# A minibinder against a bacterial monooxygenase

The starting design is an 86-residue helical minibinder that lays its third and fourth helices against a bacterial monooxygenase, whose sequence here may represent a single domain.

Target: MNMNQHPANGGLSTEALSRATGLKPESIRVRLCRTGSYYGIKPRKLPNGRLLWPADSVDRLLSQKQEATA

Starting design: MSEELRAFLNDPRARRLLKGALRRLKKKNPNMPALDVLEAHAGMLMKRFFNYARSFAAKQGVTDDEDAQDILAGGLVDLAKEVENQ

Modelled complex:
Amino acid sequence: MNMNQHPANGGLSTEALSRATGLKPESIRVRLCRTGSYYGIKPRKLPNGRLLWPADSVDRLLSQKQEATA
Amino acid sequence: MSEELRAFLNDPRARRLLKGALRRLKKKNPNMPALDVLEAHAGMLMKRFFNYARSFAAKQGVTDDEDAQDILAGGLVDLAKEVENQ
Repeated sequence: MNMNQHPANGGLSTEALSRATGLKPESIRVRLCRTGSYYGIKPRKLPNGRLLWPADSVDRLLSQKQEATA
Repeated sequence: MSEELRAFLNDPRARRLLKGALRRLKKKNPNMPALDVLEAHAGMLMKRFFNYARSFAAKQGVTDDEDAQDILAGGLVDLAKEVENQ
């Protein structure tokens, strides 16, 4: 029995993703709107319109590590 | 596709404000595509027009600031495409 839960529903808000990666939230939103994903990562849109990013999004972005590119 | 974004893109005032700002920035960078101009200035543009987008979204029954930011970002992207095609 695992007591380790996700009080934030197992995903990340755009602000939380921004805070964890150093990427600006405006850039994340504009790129998502422009291309349909953020470097291959697609959020879910909740019924109230909020974006929910996969819980592993920070790890995926940091693993891809964009050396000289912003 | 959202009704709120569709309404925003049909609002003559939103169109005038956002396209005007995008054209002004594009004029400073004439060789840069309008979508790249938008991405380079996303923070400033989002901050500048957030209150307008928030007020517009509230009239649609949308009071979450993140939803207003999504509407604004989608509006800026679609209107930058229009600026590029003009």

All structures, and the effect of every sequence change, are computed rather than measured.

On binder helix 3, Asp36 and Glu39 form salt bridges to target Arg34, and Glu39 also reaches target Arg31. Binder Leu38 and Ala42 cover target Val30. Helix 4 surrounds target Arg29 with Glu66, Gln69, Asp70 and Ala73, while Asp64, in the preceding loop, pairs with target Arg50. Each mutant is made from and compared with the working design, the best sequence so far.

## The two helices and the target's arginines

The first mutant, D36Y+K47F, replaces an aspartate paired with target Arg34 and a lysine that only grazes target Glu26. It is predicted to be very harmful, and the binder has no reliable placement. Neither aromatic side chain can supply the lost salt bridge, which may be part of the cost.

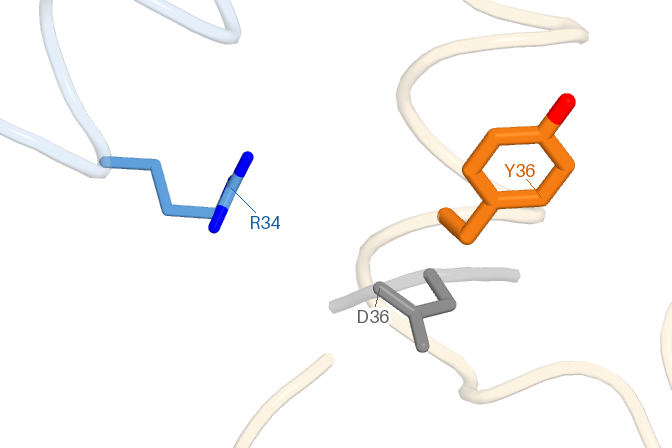
D36Y beside target Arg34, with the old side chain in gray, the new one in orange and the target in blue. The close-ups each come from a single predicted structure, whose polar contacts are dashed; only those that persist from model to model count as bonds in the text.

In D70Y+V77M, the original aspartate pairs with target Arg29 and rests on Leu51, while the valine lies against target Cys33 and Arg34. The prediction is again very harmful, with no dependable pose. Lost charge and added bulk on helix 4 are both plausible causes.

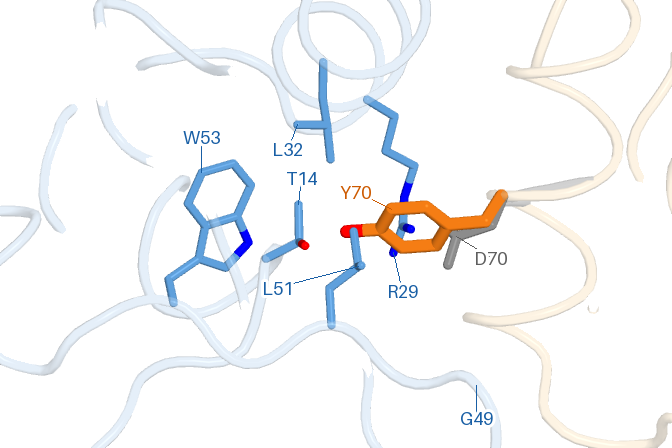
D70Y overlaid on the earlier pose, near target Arg29, Gly49 and Leu51.

E39F+E66T+D67T exchanges three acids. Binder Glu39 bridges target Arg31 and Arg34, binder Glu66 pairs with target Arg29, and binder Asp67 touches target Gly49. Together the substitutions are predicted to be very harmful. The new contacts are uncertain, but removing so much negative charge probably suits this arginine-rich surface poorly.

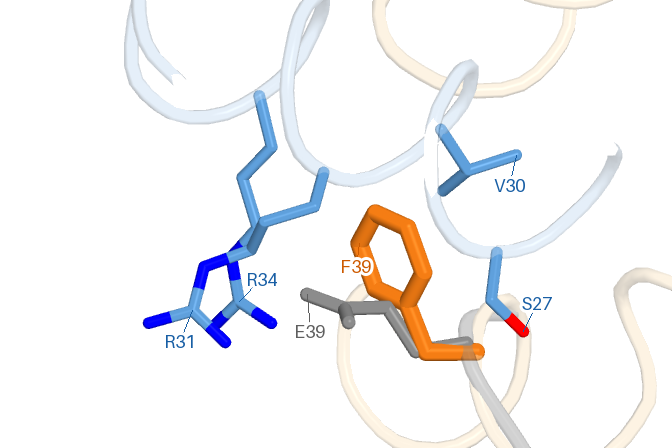
E39F overlaid on the earlier pose, among target Ser27, Val30, Arg31 and Arg34.

G43D+A73L enlarges two small residues, a glycine just within reach of target Glu26 and an alanine against target Arg29. This mutant is predicted to be harmful and cannot be placed with confidence. The aspartate may be repelled by Glu26 or the leucine may fit awkwardly, and the two effects cannot be separated.

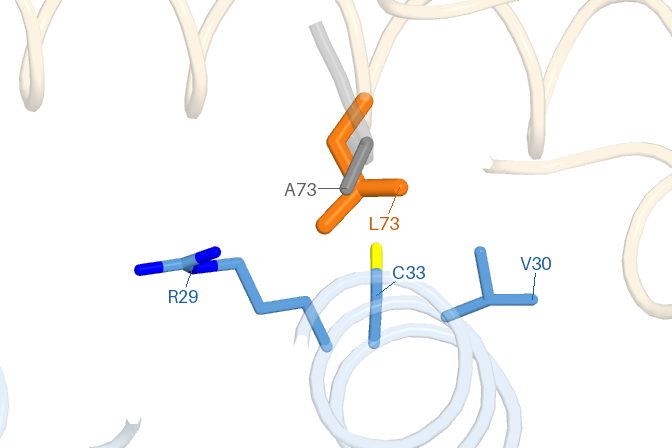
A73L with target Arg29, Val30 and Cys33.

L35V+E66L+A73I alters the same alanine, a leucine on target Arg34, and a glutamate that pairs with target Arg29 but lies near the like-charged target Glu15. The combination is predicted to be harmless, though it offers no gain and is not kept. Binder Val35 still meets target Arg34, Leu66 leans on target Arg50, and Ile73 spans target Arg29, Val30 and Cys33. Binder Glu39 gains a hydrogen bond to target Ser27, while binder Asp64 and Asp70 lose their salt bridges. New packing appears to offset lost charge pairing.

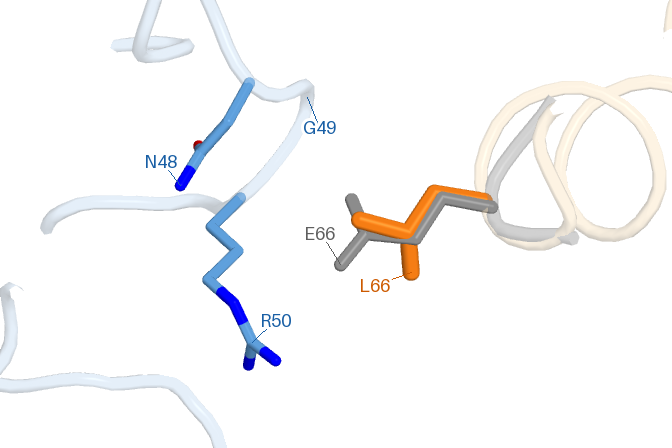
E66L near target Asn48, Gly49 and Arg50, with the old binder overlaid on the new pose.

D70E+A73Q+V77M lengthens three side chains along helix 4, the first two facing target Arg29 and the third facing target Cys33 and Arg34. The predicted effect is very harmful, and no clear binding arrangement emerges. Since the charges are unchanged, crowding is the likelier explanation.

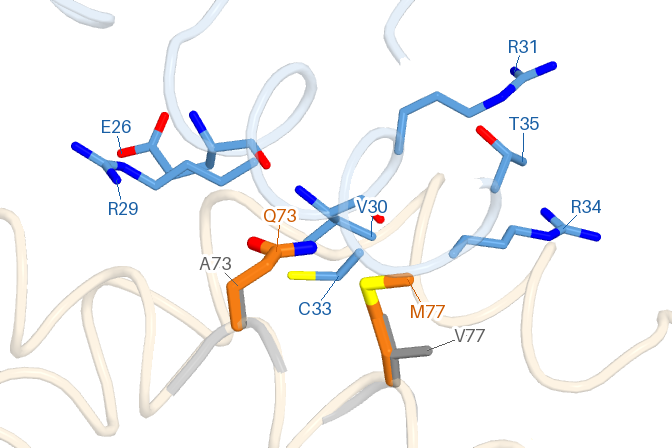
V77M and A73Q overlaid on the earlier pose, near target Arg29, Val30, Cys33 and Arg34.

A42H+A73N replaces an alanine on each helix, one against target Glu26 and Val30, the other against target Arg29. It too is predicted to be very harmful, leaving the pose in doubt. Larger polar groups in these close quarters may have to shed water without finding good hydrogen-bond partners.

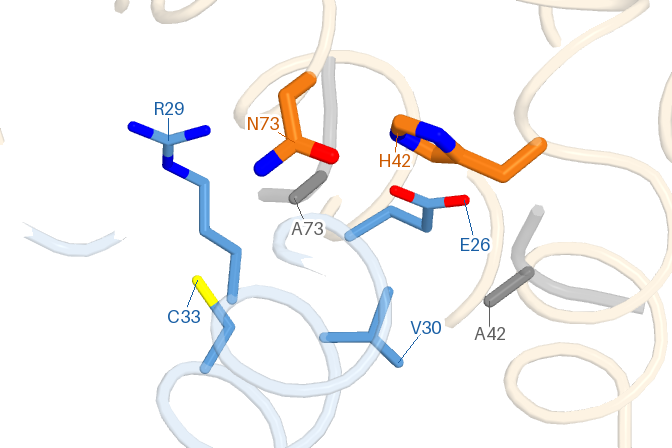
A73N and A42H with target Glu26, Arg29, Val30 and Cys33.

## Polar contacts around target Arg29 and Arg34

E39L+Q69M+D70L puts hydrophobic side chains in place of the glutamate bridging target Arg31 and Arg34 and two polar partners of target Arg29. The mutant is predicted to be harmful. Its placement is unreliable, but leucine and methionine cannot reproduce the original salt bridges and hydrogen bond, a likely source of the loss.

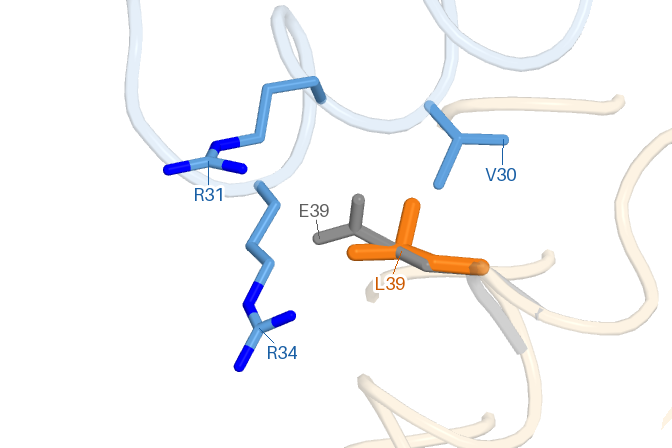
E39L overlaid on the earlier pose, beside target Val30, Arg31 and Arg34.

L35W+E39I changes that same bridging glutamate and the leucine resting on target Arg34. The pair is predicted to be very harmful, with no trustworthy pose. Every mutant with a hydrophobic residue at binder position 39 has lost ground, which suggests that the acid matters, although each carries other substitutions.

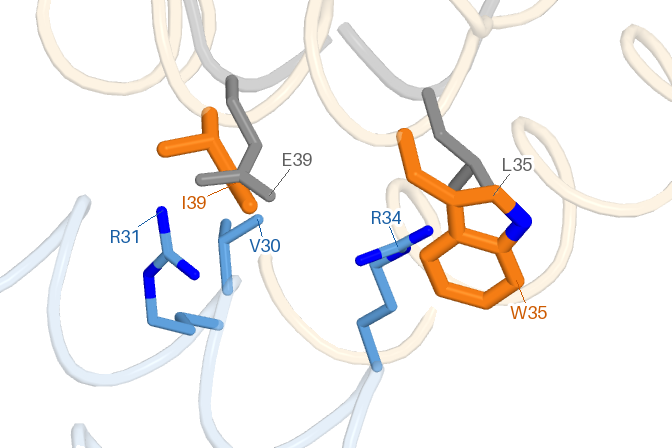
E39I and L35W with target Val30, Arg31 and Arg34.

D36R+Q69W reverses the charge of an aspartate paired with target Arg34 and replaces the glutamine hydrogen-bonded to target Arg29. A harmful effect is predicted, and the new contacts remain unresolved. Arginine facing arginine is probably unfavorable, and tryptophan lacks the amide oxygen with which glutamine accepts a hydrogen bond.

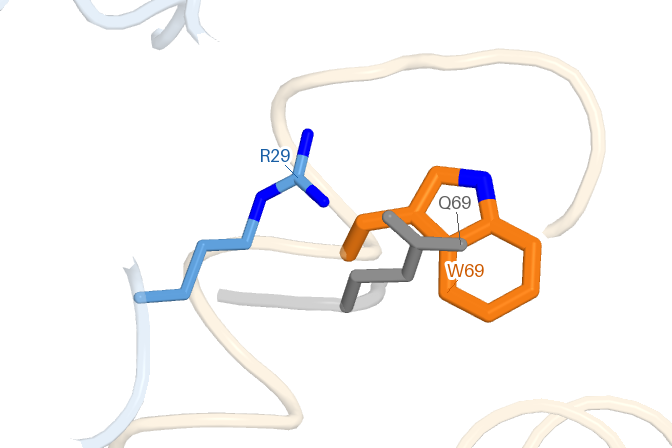
Q69W beside target Arg29.

In A42K+K47N+D70W, the outgoing alanine sits on target Glu26 and Val30, the lysine brushes target Glu26, and the aspartate pairs with target Arg29. The result is predicted to be very harmful, without a settled pose. Although a lysine at binder position 42 could in principle pair with Glu26, the added bulk at positions 42 and 70 may keep the helices from seating.

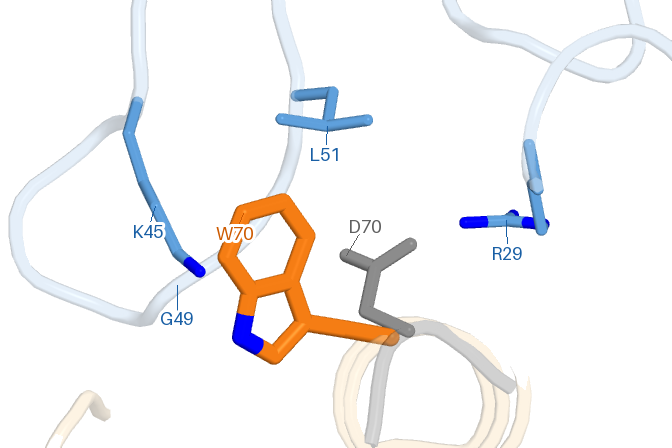
D70W overlaid on the earlier pose, among target Arg29, Lys45, Gly49 and Leu51.

A42L+D70E keeps the chemical class of both the alanine on target Val30 and the aspartate at target Arg29. It is predicted to be very harmful, and the binder's position is again uncertain. Both side chains grow, so size appears to matter at one or both sites even when polarity is preserved.

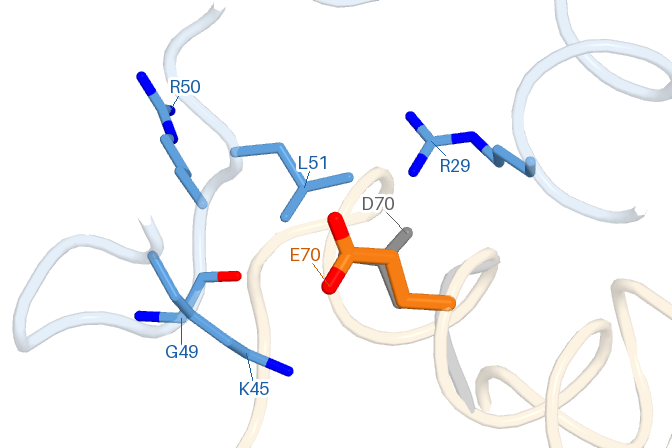
D70E overlaid on the earlier pose, near target Arg29, Lys45, Gly49, Arg50 and Leu51.

G43E+D70N replaces the glycine at the fringe of target Glu26 and the aspartate that contacts target Arg29 and Leu51. This mutant is predicted to be helpful and becomes the working design. Binder Glu43 lies against target Lys24 and Glu26, despite sharing the latter's charge, while Asn70 touches the target only lightly.

Binder Glu66 now hydrogen-bonds to target Thr14 and the backbone of Leu51, rests on target Arg29 and is clear of target Glu15. These gains may outweigh the salt bridges lost at binder positions 64 and 70, but neither substitution can be credited alone.

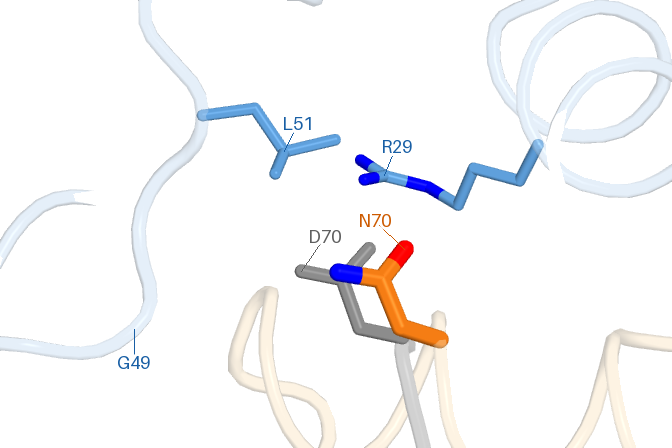
D70N with target Arg29, Gly49 and Leu51.

## The start of helix 4, its loop and the scaffold

E43D+E66A+A73I shortens the glutamate on target Lys24 and Glu26, removes the one linking target Thr14, Arg29 and Leu51, and enlarges the alanine on target Arg29 and Val30. Against the new working design, it is predicted to be very harmful. Binder Asp43 retains only target Lys24, Ala66 has no steady partner, and binder Asp67 loses a salt bridge to target Lys45. Ile73 touches the same residues as in the earlier harmless mutant, which points tentatively to the two lost glutamates.

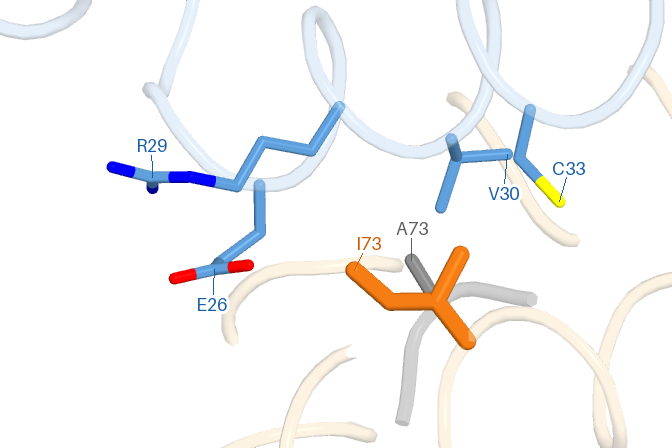
A73I with target Glu26, Arg29, Val30 and Cys33.

L9A+A57L+Q86E changes binder residues in helix 1, in helix 3 and at the C-terminus, none in steady contact with the target. It is predicted to be very helpful, and all three substitutions join the working design. The new residues also lack steady target contacts. Elsewhere, binder Asp64 regains its salt bridge to target Arg50, Glu39 settles against target Arg34, and Asn70 against target Leu51. Altered packing within the binder might position its helices better, but the contacts do not explain so large a gain.

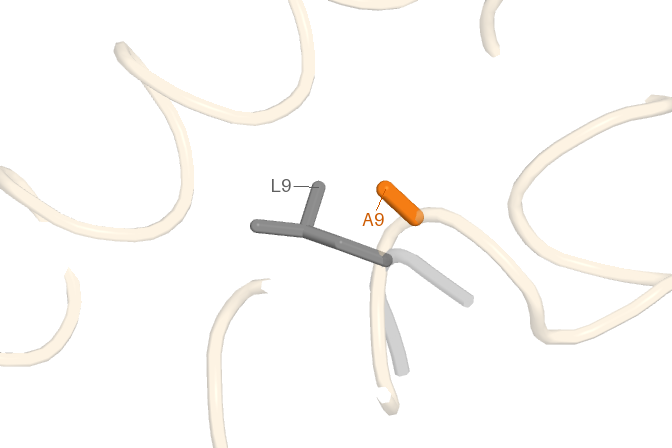
L9A, with the old binder overlaid on the new pose and no target residue near enough to draw.

L35D+D64S+E66D replaces the leucine on target Arg34, the aspartate paired with target Arg50, and the glutamate that engages target Thr14, Arg29 and Arg50. It is predicted to be harmful and is not kept. Binder Asp35 forms a salt bridge to target Arg34, Ser64 hydrogen-bonds to the backbone of target Asn48, and Asp66 pairs with target Arg29 and Arg50 but loses Thr14. The new salt bridges apparently fail to make up for the contacts given up.

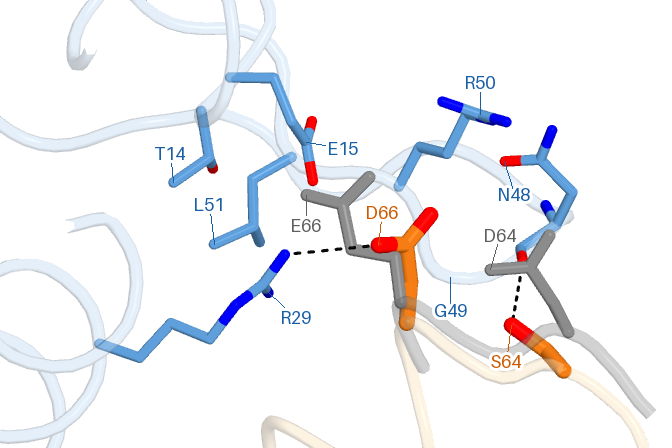
E66D and D64S near target Thr14, Arg29, Asn48 and Arg50.

## The interface as a whole

The best design carries L9A+G43E+A57L+D70N+Q86E, a set predicted to be very helpful relative to the start. In its confidently modelled interface, binder Asn70 hydrogen-bonds to target Arg29 and the backbone of target Gly49.

Final design: MSEELRAFANDPRARRLLKGALRRLKKKNPNMPALDVLEAHAEMLMKRFFNYARSFLAKQGVTDDEDAQNILAGGLVDLAKEVENE

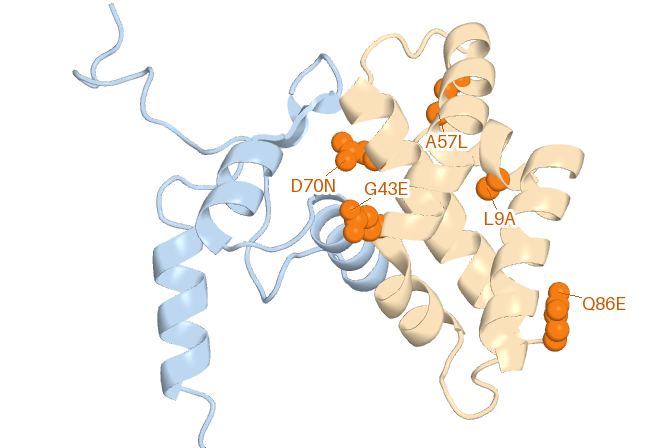
The final complex, with the target in pale blue, the binder in pale orange and side chains that differ from the start as orange spheres.

The predictions favor a binder that meets this target's arginines with well-placed acids: Asp36 and Glu39 at target Arg34, Glu39 also at target Arg31, Asp64 at target Arg50, and Glu66 at target Arg29, with the length to reach Thr14. Neutral amides at binder positions 69 and 70 complete the site around Arg29, and glutamate at position 43 reaches target Lys24. Nonpolar binder residues Leu35, Leu38, Ala42, Met46, Ala73 and Val77 supply the packing along the target helix.

Because every mutant combines substitutions, preferences at single positions remain inferences. The predictions disfavor removing the acids at binder positions 36 and 39, enlarging Ala42 or Val77, placing anything larger than asparagine at 70, and putting polar side chains at 73, where isoleucine is tolerated in one combination. They also favor attention to the scaffold, since the largest predicted gain comes from residues with no steady contact with the target.